Engineer: What surface does this minibinder cover on its target, a CBS domain-containing protein from an unclassified Bdellovibrio?

Target: MTAIEPAHAKDVMTKKVVTIPVGRSLEDAVEVMRDLRVRHLPIVDNQGAIVGVLTSKDFSYLKDLSKFHVETFMSVPVEWVDEDTPLRQAILRMIEKKISCLLISDERRELAGIITAEDLLWFLAQHLEKEEKKHSPLTILDVQSLDEIANQISLTGL

Starting binder: MAVGFRYGNLRVSAFPLNEDGKTRYYVYFILLIDGEVYVLELVYSDKEEYKKVYDKLQELKELVEQ

The predicted pose of the binder on its target:
Amino acid sequence: MTAIEPAHAKDVMTKKVVTIPVGRSLEDAVEVMRDLRVRHLPIVDNQGAIVGVLTSKDFSYLKDLSKFHVETFMSVPVEWVDEDTPLRQAILRMIEKKISCLLISDERRELAGIITAEDLLWFLAQHLEKEEKKHSPLTILDVQSLDEIANQISLTGL
Amino acid sequence: MAVGFRYGNLRVSAFPLNEDGKTRYYVYFILLIDGEVYVLELVYSDKEEYKKVYDKLQELKELVEQ
């Protein structure tokens, strides 16, 4: 109803979540991350269960990625919230756990989506744009600047 | 039965991995000093021996992350 209506995890989450199987190399993971332009990959076991999350910044200092499996740098345990979790609560969970990625489960306890710090910054940027447009007739150019800021923050692994 | 954490420039990781029908248990200590990476890899075939190490690493993780 209001411009700052309470949102839920499902309203911001990315639904097309690409995963990587256990036992793959970090080199394979980086190729997937580059091709799909993602910085986080949930790791799945042979039964399809999520066993961890790989984040590119956690191994960015390595020179030889081929000698390590994805499990070597994955985050464990995996942090989950359900689709109906209020977005404020999801954000607070990420801050408290010091994580940049949160997995979202559906009512069947299956992977429904992912929330990243980049997604949250993009969501904020769009809300700030709406507030600025209420006071300025020339705000379209500023949208491109906000997009550039969000992209730069995502490159730092926030 | 997987665990991972960082303490300063040390990464600690432990996990099972099934390769060709055999499960092995890996423990890594990965240290970064002046841009160089030093790796200690321990590999167990016995789940009971691994679990003893895993339990100690879980205790250490909880202490480090307080």

Analyst: Its sheet lies over a helical stretch and the adjoining loops, including target Asp58, Tyr61, Phe68 and Glu71 to Val76. All structures and binding effects here are computed, not measured.

Engineer: Would binder Phe15 to Trp be a gain or a loss?

Analyst: A predicted gain, making this the current lead. On strand 2, Phe rests against target Glu71 and Thr72, whereas the larger Trp reaches Val51, Glu71, Met74 and Val76. The binder shifts, losing hydrogen bonds from Arg11 and Ser13 but pairing its Gly4 backbone with target Val76. Either the greasy contact or the new placement could help.

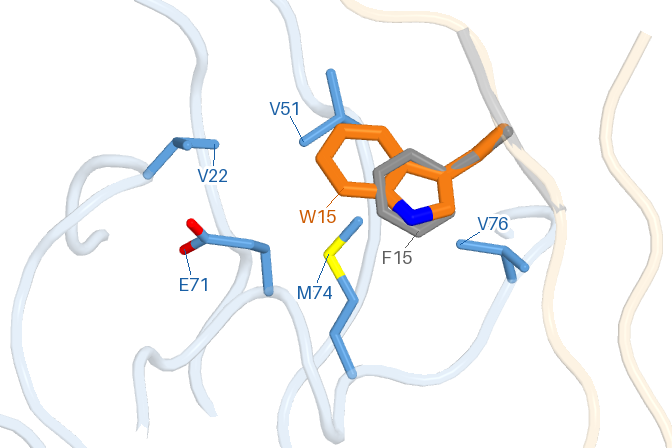
Phe15 to Trp near target Val51, Met74 and Val76, with the old side chain gray, the new orange and target residues blue. Each close-up shows one of several predicted models, with close polar atoms joined by dashes; a bond that most other predictions lack is treated as absent in the text.

Engineer: Do Arg11 to Thr, Gly35 to Asp and Glu36 to Asp strengthen binding?

Analyst: No, predicted binding weakens sharply, and no reliable pose emerges. Binder residues 35 and 36 only graze the target. Arg11, on strand 2, forms a salt bridge with target Asp58 and hydrogen bonds with Ser75 and the Phe73 and Met74 backbone, making its loss the likeliest cause.

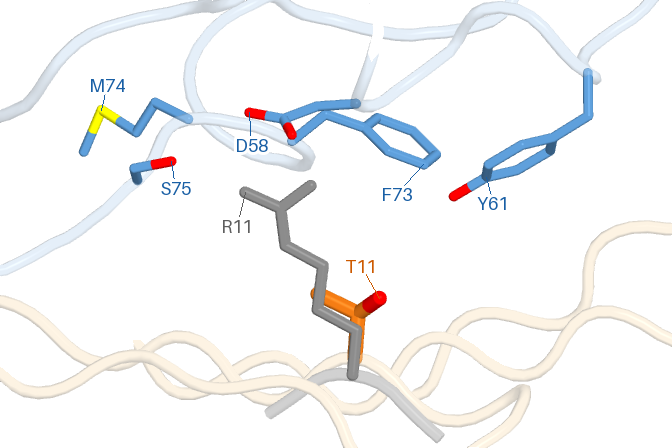
Arg11 to Thr beside target Asp58, Phe73 and Met74.

Engineer: Characterise Ser13 to Thr, Trp15 to Phe and Leu40 to Glu.

Analyst: Improved binding is predicted, and all three carry forward. On strand 2, Thr13 adds a methyl group and settles against target Val76, which Ser only brushes. Phe15 keeps Glu71, Met74 and Val76, while binder Leu17 takes over Val51, so these contacts evidently don't require Trp. Position 40 makes no lasting contact either way. No single mutation can be credited.

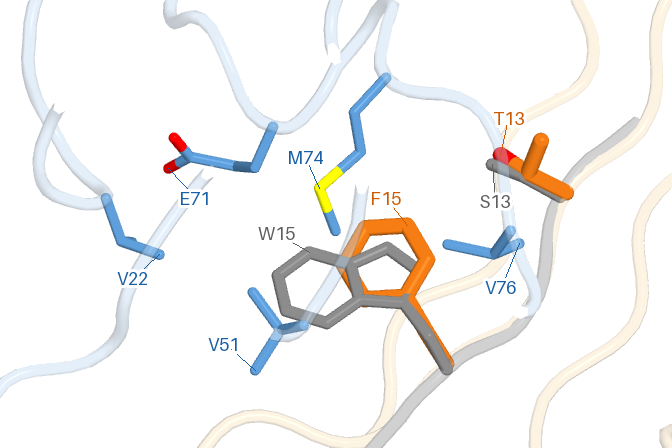
Trp15 to Phe and Ser13 to Thr near target Met74 and Val76.

Engineer: Evaluate Val3 to Ile, Thr13 to Asn and Tyr28 to Phe.

Analyst: Predicted affinity decreases. Positions 3 and 28 keep their contacts. Polar Asn13 trades packing against target Val76 for hydrogen bonds to the Thr72 and Met74 backbone, and binder Arg11 loses its bond to Ser75. Asn may be crowding Arg11's partners.

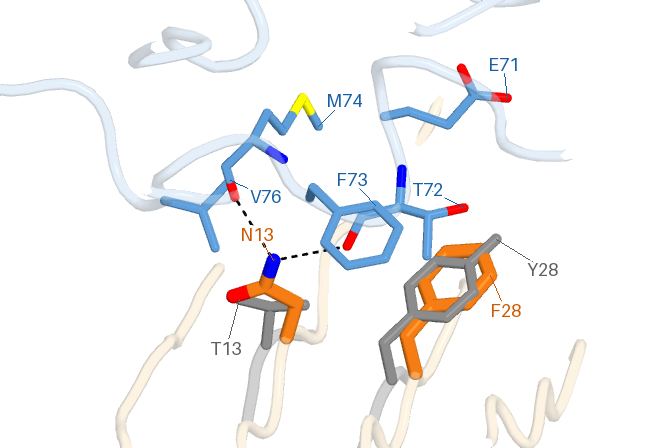
Thr13 to Asn and Tyr28 to Phe near target Thr72, Met74 and Val76.

Engineer: Are Arg11 to His, Tyr28 to Ser and Glu36 to Trp harmful or helpful?

Analyst: Very harmful, the prediction suggests. The shorter His11 merely skims target Phe73 and Met74, Ser28 on strand 3 loses the ring's contact with Thr72, and Trp36 gives up a salt bridge with Lys63. Each loss could contribute.

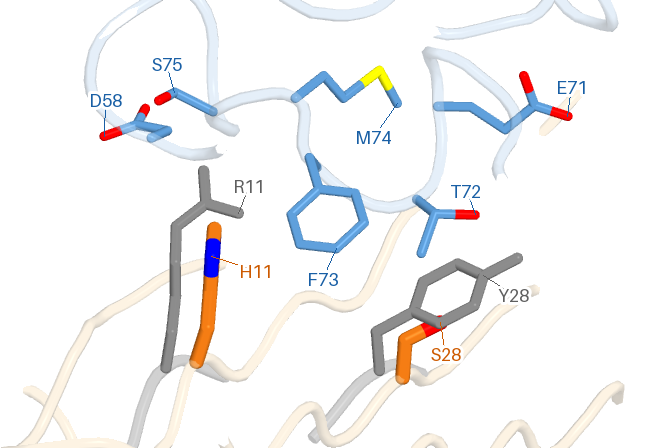
Arg11 to His and Tyr28 to Ser near target Asp58, Thr72 and Phe73.

Engineer: Rate Gly4 to Ala, Tyr28 to Glu and Ile30 to Met.

Analyst: Most likely very harmful, with no dependable pose predicted. A methyl at position 4 could obstruct backbone pairing with target Val76. Glu28 puts charge where a ring meets Thr72, and flexible Met replaces a branched side chain against Thr72 and Phe73. Their effects can't be separated.

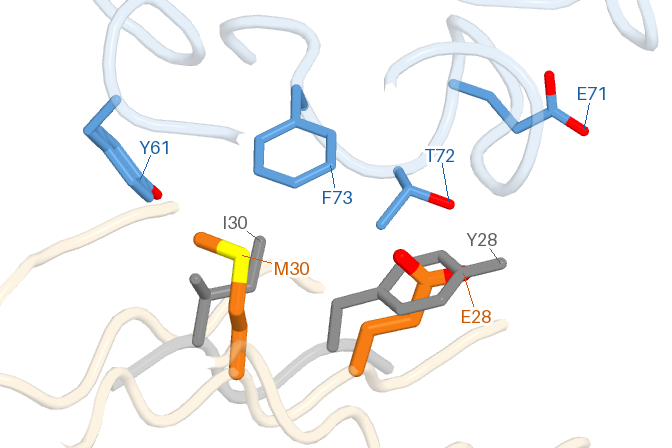
Ile30 to Met and Tyr28 to Glu near target Thr72 and Phe73.

Engineer: Would Ala2 to Glu, Leu32 to Tyr and Val37 to Trp be a gain or a loss?

Analyst: Neither, as modelled, so the current lead stays. Glu2 still lies against target Val76 and Pro77, while Tyr32 loosens its hold on Tyr61. On strand 4, Trp37 leaves Tyr61, keeps Leu62, and adds Phe59, Phe73 and a bond to the Ser60 backbone. Gains and losses may cancel.

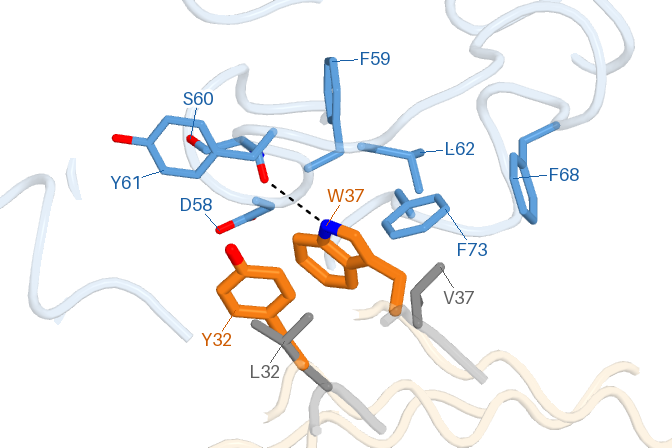
Val37 to Trp and Leu32 to Tyr near target Phe59, Tyr61 and Leu62.

Engineer: Does Arg11 to Gln alone strengthen binding?

Analyst: No, predicted binding weakens. Gln is polar but shorter and uncharged, and both the salt bridge with target Asp58 and the hydrogen bonds vanish. Polarity alone seems insufficient.

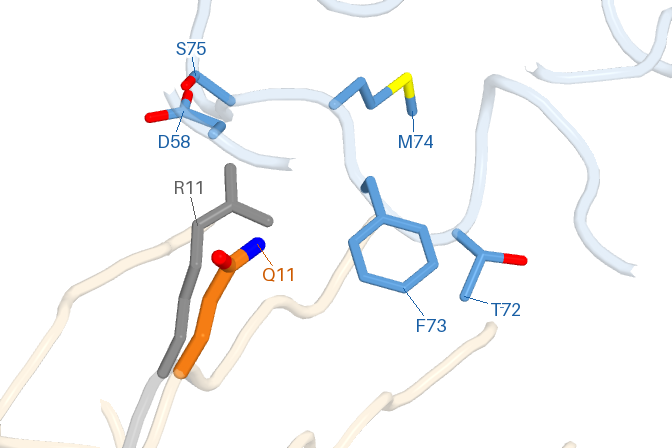
Arg11 to Gln beside target Asp58, Phe73 and Met74.

Engineer: Characterise Asn18 to Arg, Glu41 to Arg and Lys56 to Ala.

Analyst: Improved binding is predicted, and this becomes the current lead. On strand 2, the longer Arg18 lies against target Gln47, which Asn only grazes. Positions 41, on strand 4, and 56, in the helix, have no stable target contact before or after, so contacts explain little.

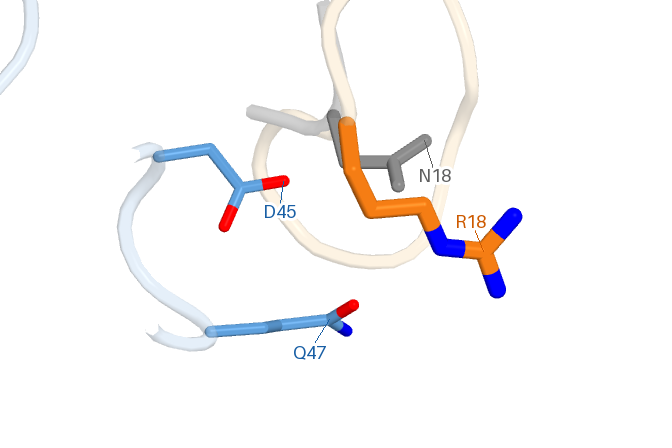
Asn18 to Arg near target Asp45 and Gln47.

Engineer: Evaluate Thr13 to Ser, Arg18 to Asn and Tyr28 to Phe.

Analyst: No discernible effect on predicted affinity, so none is kept. Ser13 loosens against target Val76, Asn18 hydrogen bonds to Gln47, and Phe28 still meets Thr72. Unless effects cancel, neither Thr13, Arg18 nor the Tyr28 hydroxyl is essential.

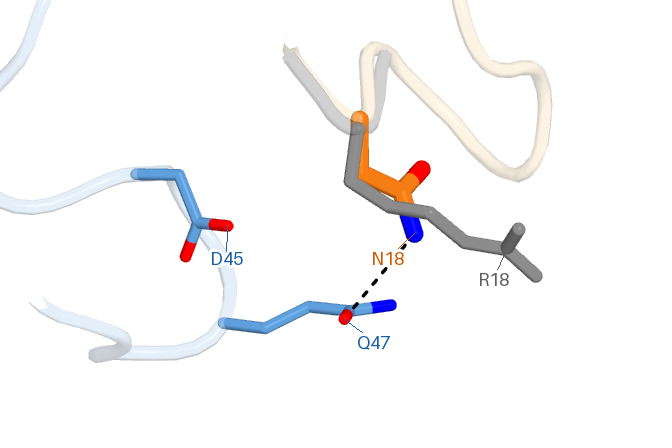
Arg18 to Asn near target Asp45 and Gln47.

Engineer: Are Gly4 to Glu, Arg11 to His and Ile30 to Leu harmful or helpful?

Analyst: Apparently very harmful, and the predicted pose is unreliable. Glu4 adds bulk and charge where the backbone pairs with target Val76, His11 lacks Arg's reach toward Asp58, and Leu30 changes the shape facing Phe73. Any of these could contribute.

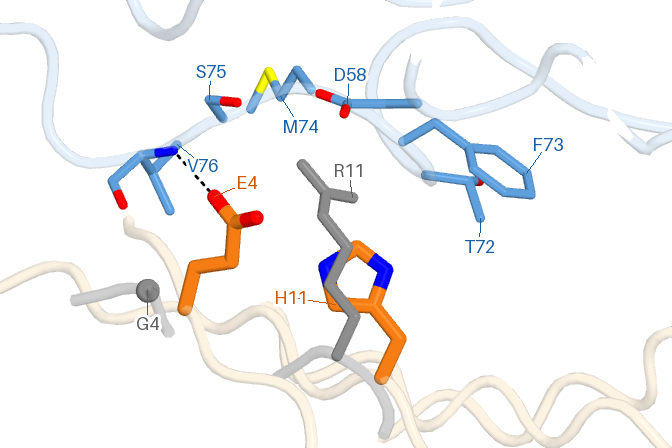
Arg11 to His and Gly4 to Glu near target Asp58 and Val76.

Engineer: Rate Arg11 to Phe, Arg18 to Val and Glu65 to Leu.

Analyst: Most likely very harmful, with no convincing complex predicted. Binder Arg18 and Glu65 have only modest contacts to lose, with target Gln47 and Lys98. Phe11 is the main suspect, since its ring offers neither charge nor hydrogen bonds.

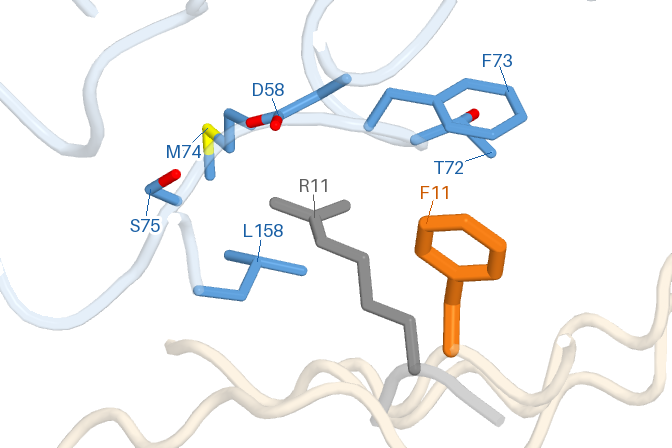
Arg11 to Phe beside target Asp58, Phe73 and Ser75.

Engineer: Would Val3 to Thr, Arg11 to Leu and Leu17 to Val be a gain or a loss?

Analyst: A large predicted loss, leaving the pose uncertain. Val3 has little target contact, but Leu11 cannot supply Arg's polar bonds, and the shorter Val17 may fall short of target Val22 and Val51.

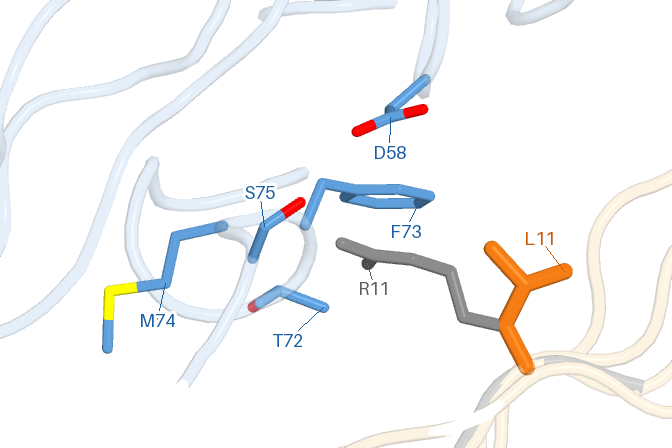
Arg11 to Leu, laid onto the earlier pose, near target Asp58 and Phe73.

Engineer: Does Arg11 to Met alone strengthen binding?

Analyst: No, predicted binding weakens greatly. Met keeps the packing against target Phe73 but none of the polar bonds. That suggests Arg's charged, hydrogen-bonding tip matters more than its greasy stem.

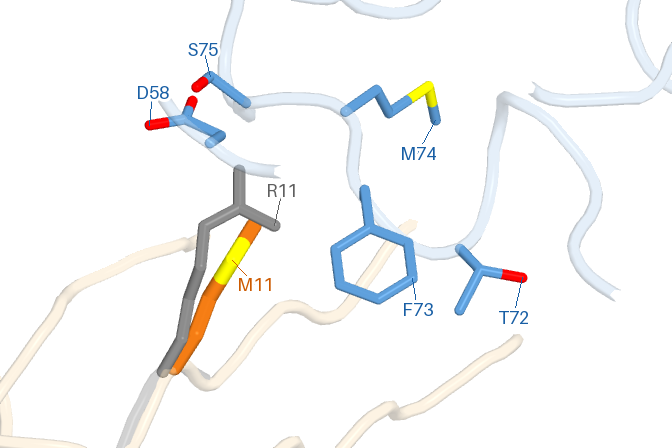
Arg11 to Met beside target Asp58, Phe73 and Ser75.

Engineer: Characterise Arg6 to Lys, Arg11 to Ile and Phe15 to Ile.

Analyst: Severely impaired binding is predicted, without a trustworthy pose. Lys6 retains the charge facing target Asp58, while Ile15 removes the ring against Met74 and Val76. Given the Met result, nonpolar Ile11 might account for the drop by itself.

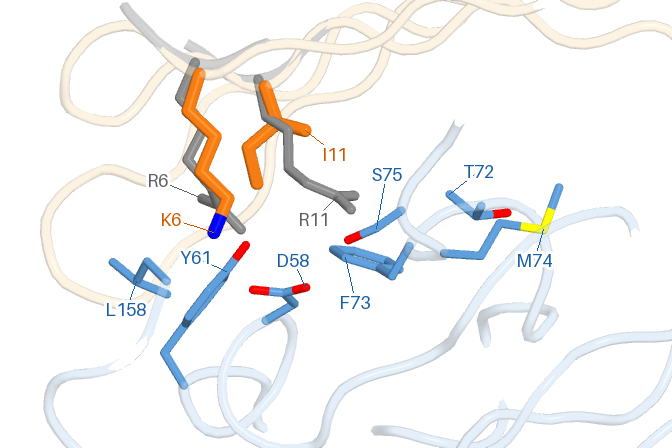
Arg11 to Ile and Arg6 to Lys, laid onto the earlier pose, near target Asp58.

Engineer: Evaluate Arg6 to Lys alone.

Analyst: No discernible effect on predicted affinity, so Arg stays. Lys preserves the salt bridge from strand 1 to target Asp58, suggesting that either positive side chain serves here.

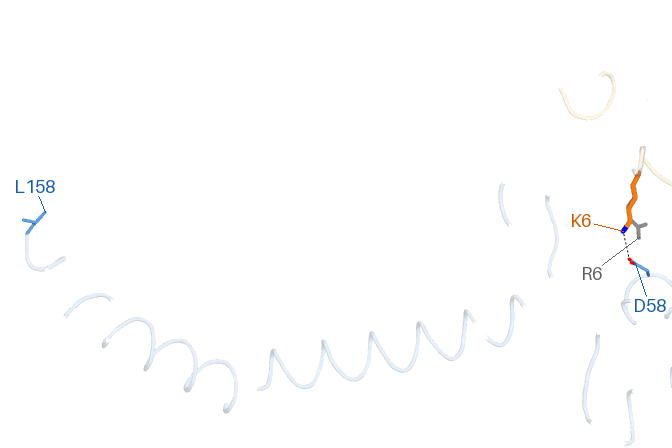
Arg6 to Lys near target Asp58.

Engineer: Which design comes out best?

Analyst: The current lead, which carries Ser13 to Thr, Asn18 to Arg, Leu40 to Glu, Glu41 to Arg and Lys56 to Ala. It is predicted to bind far better than the start, with a confidently modelled interface.

Final binder: MAVGFRYGNLRVTAFPLREDGKTRYYVYFILLIDGEVYVERLVYSDKEEYKKVYDALQELKELVEQ

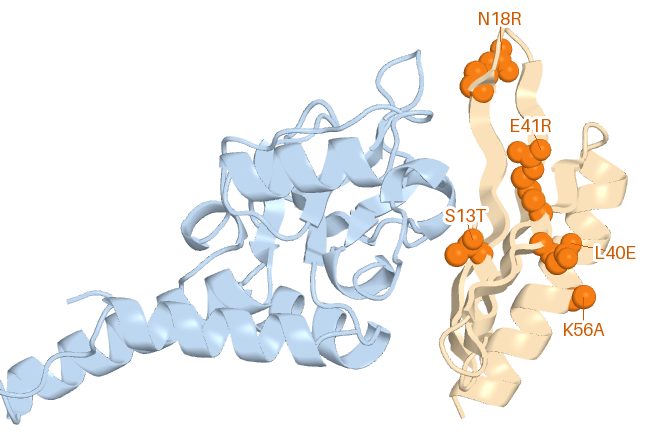
The final complex, target pale blue and binder pale orange, with side chains that differ from the start as orange spheres.

Engineer: What does this target want from a binder?

Analyst: Most clearly, the predictions favor Arg11, which engages target Asp58 and Phe73 to Ser75 together, with Arg or Lys at binder position 6 also meeting Asp58. They favor Phe or Trp at 15 against target Met74 and Val76, small Thr or Ser at 13, and a ring at 28 against Thr72. Binder Leu17, Ile30, Leu32, Val37 and Val39 supply the remaining hydrophobic cover, with some room for variation at 32 and 37.

Above all, the predictions argue against replacing Arg11. More tentatively, since these mutations come only in groups, they disfavor Asn at 13, Ser or Glu at 28, and anything larger than Gly at 4, where the backbone pairs with target Val76.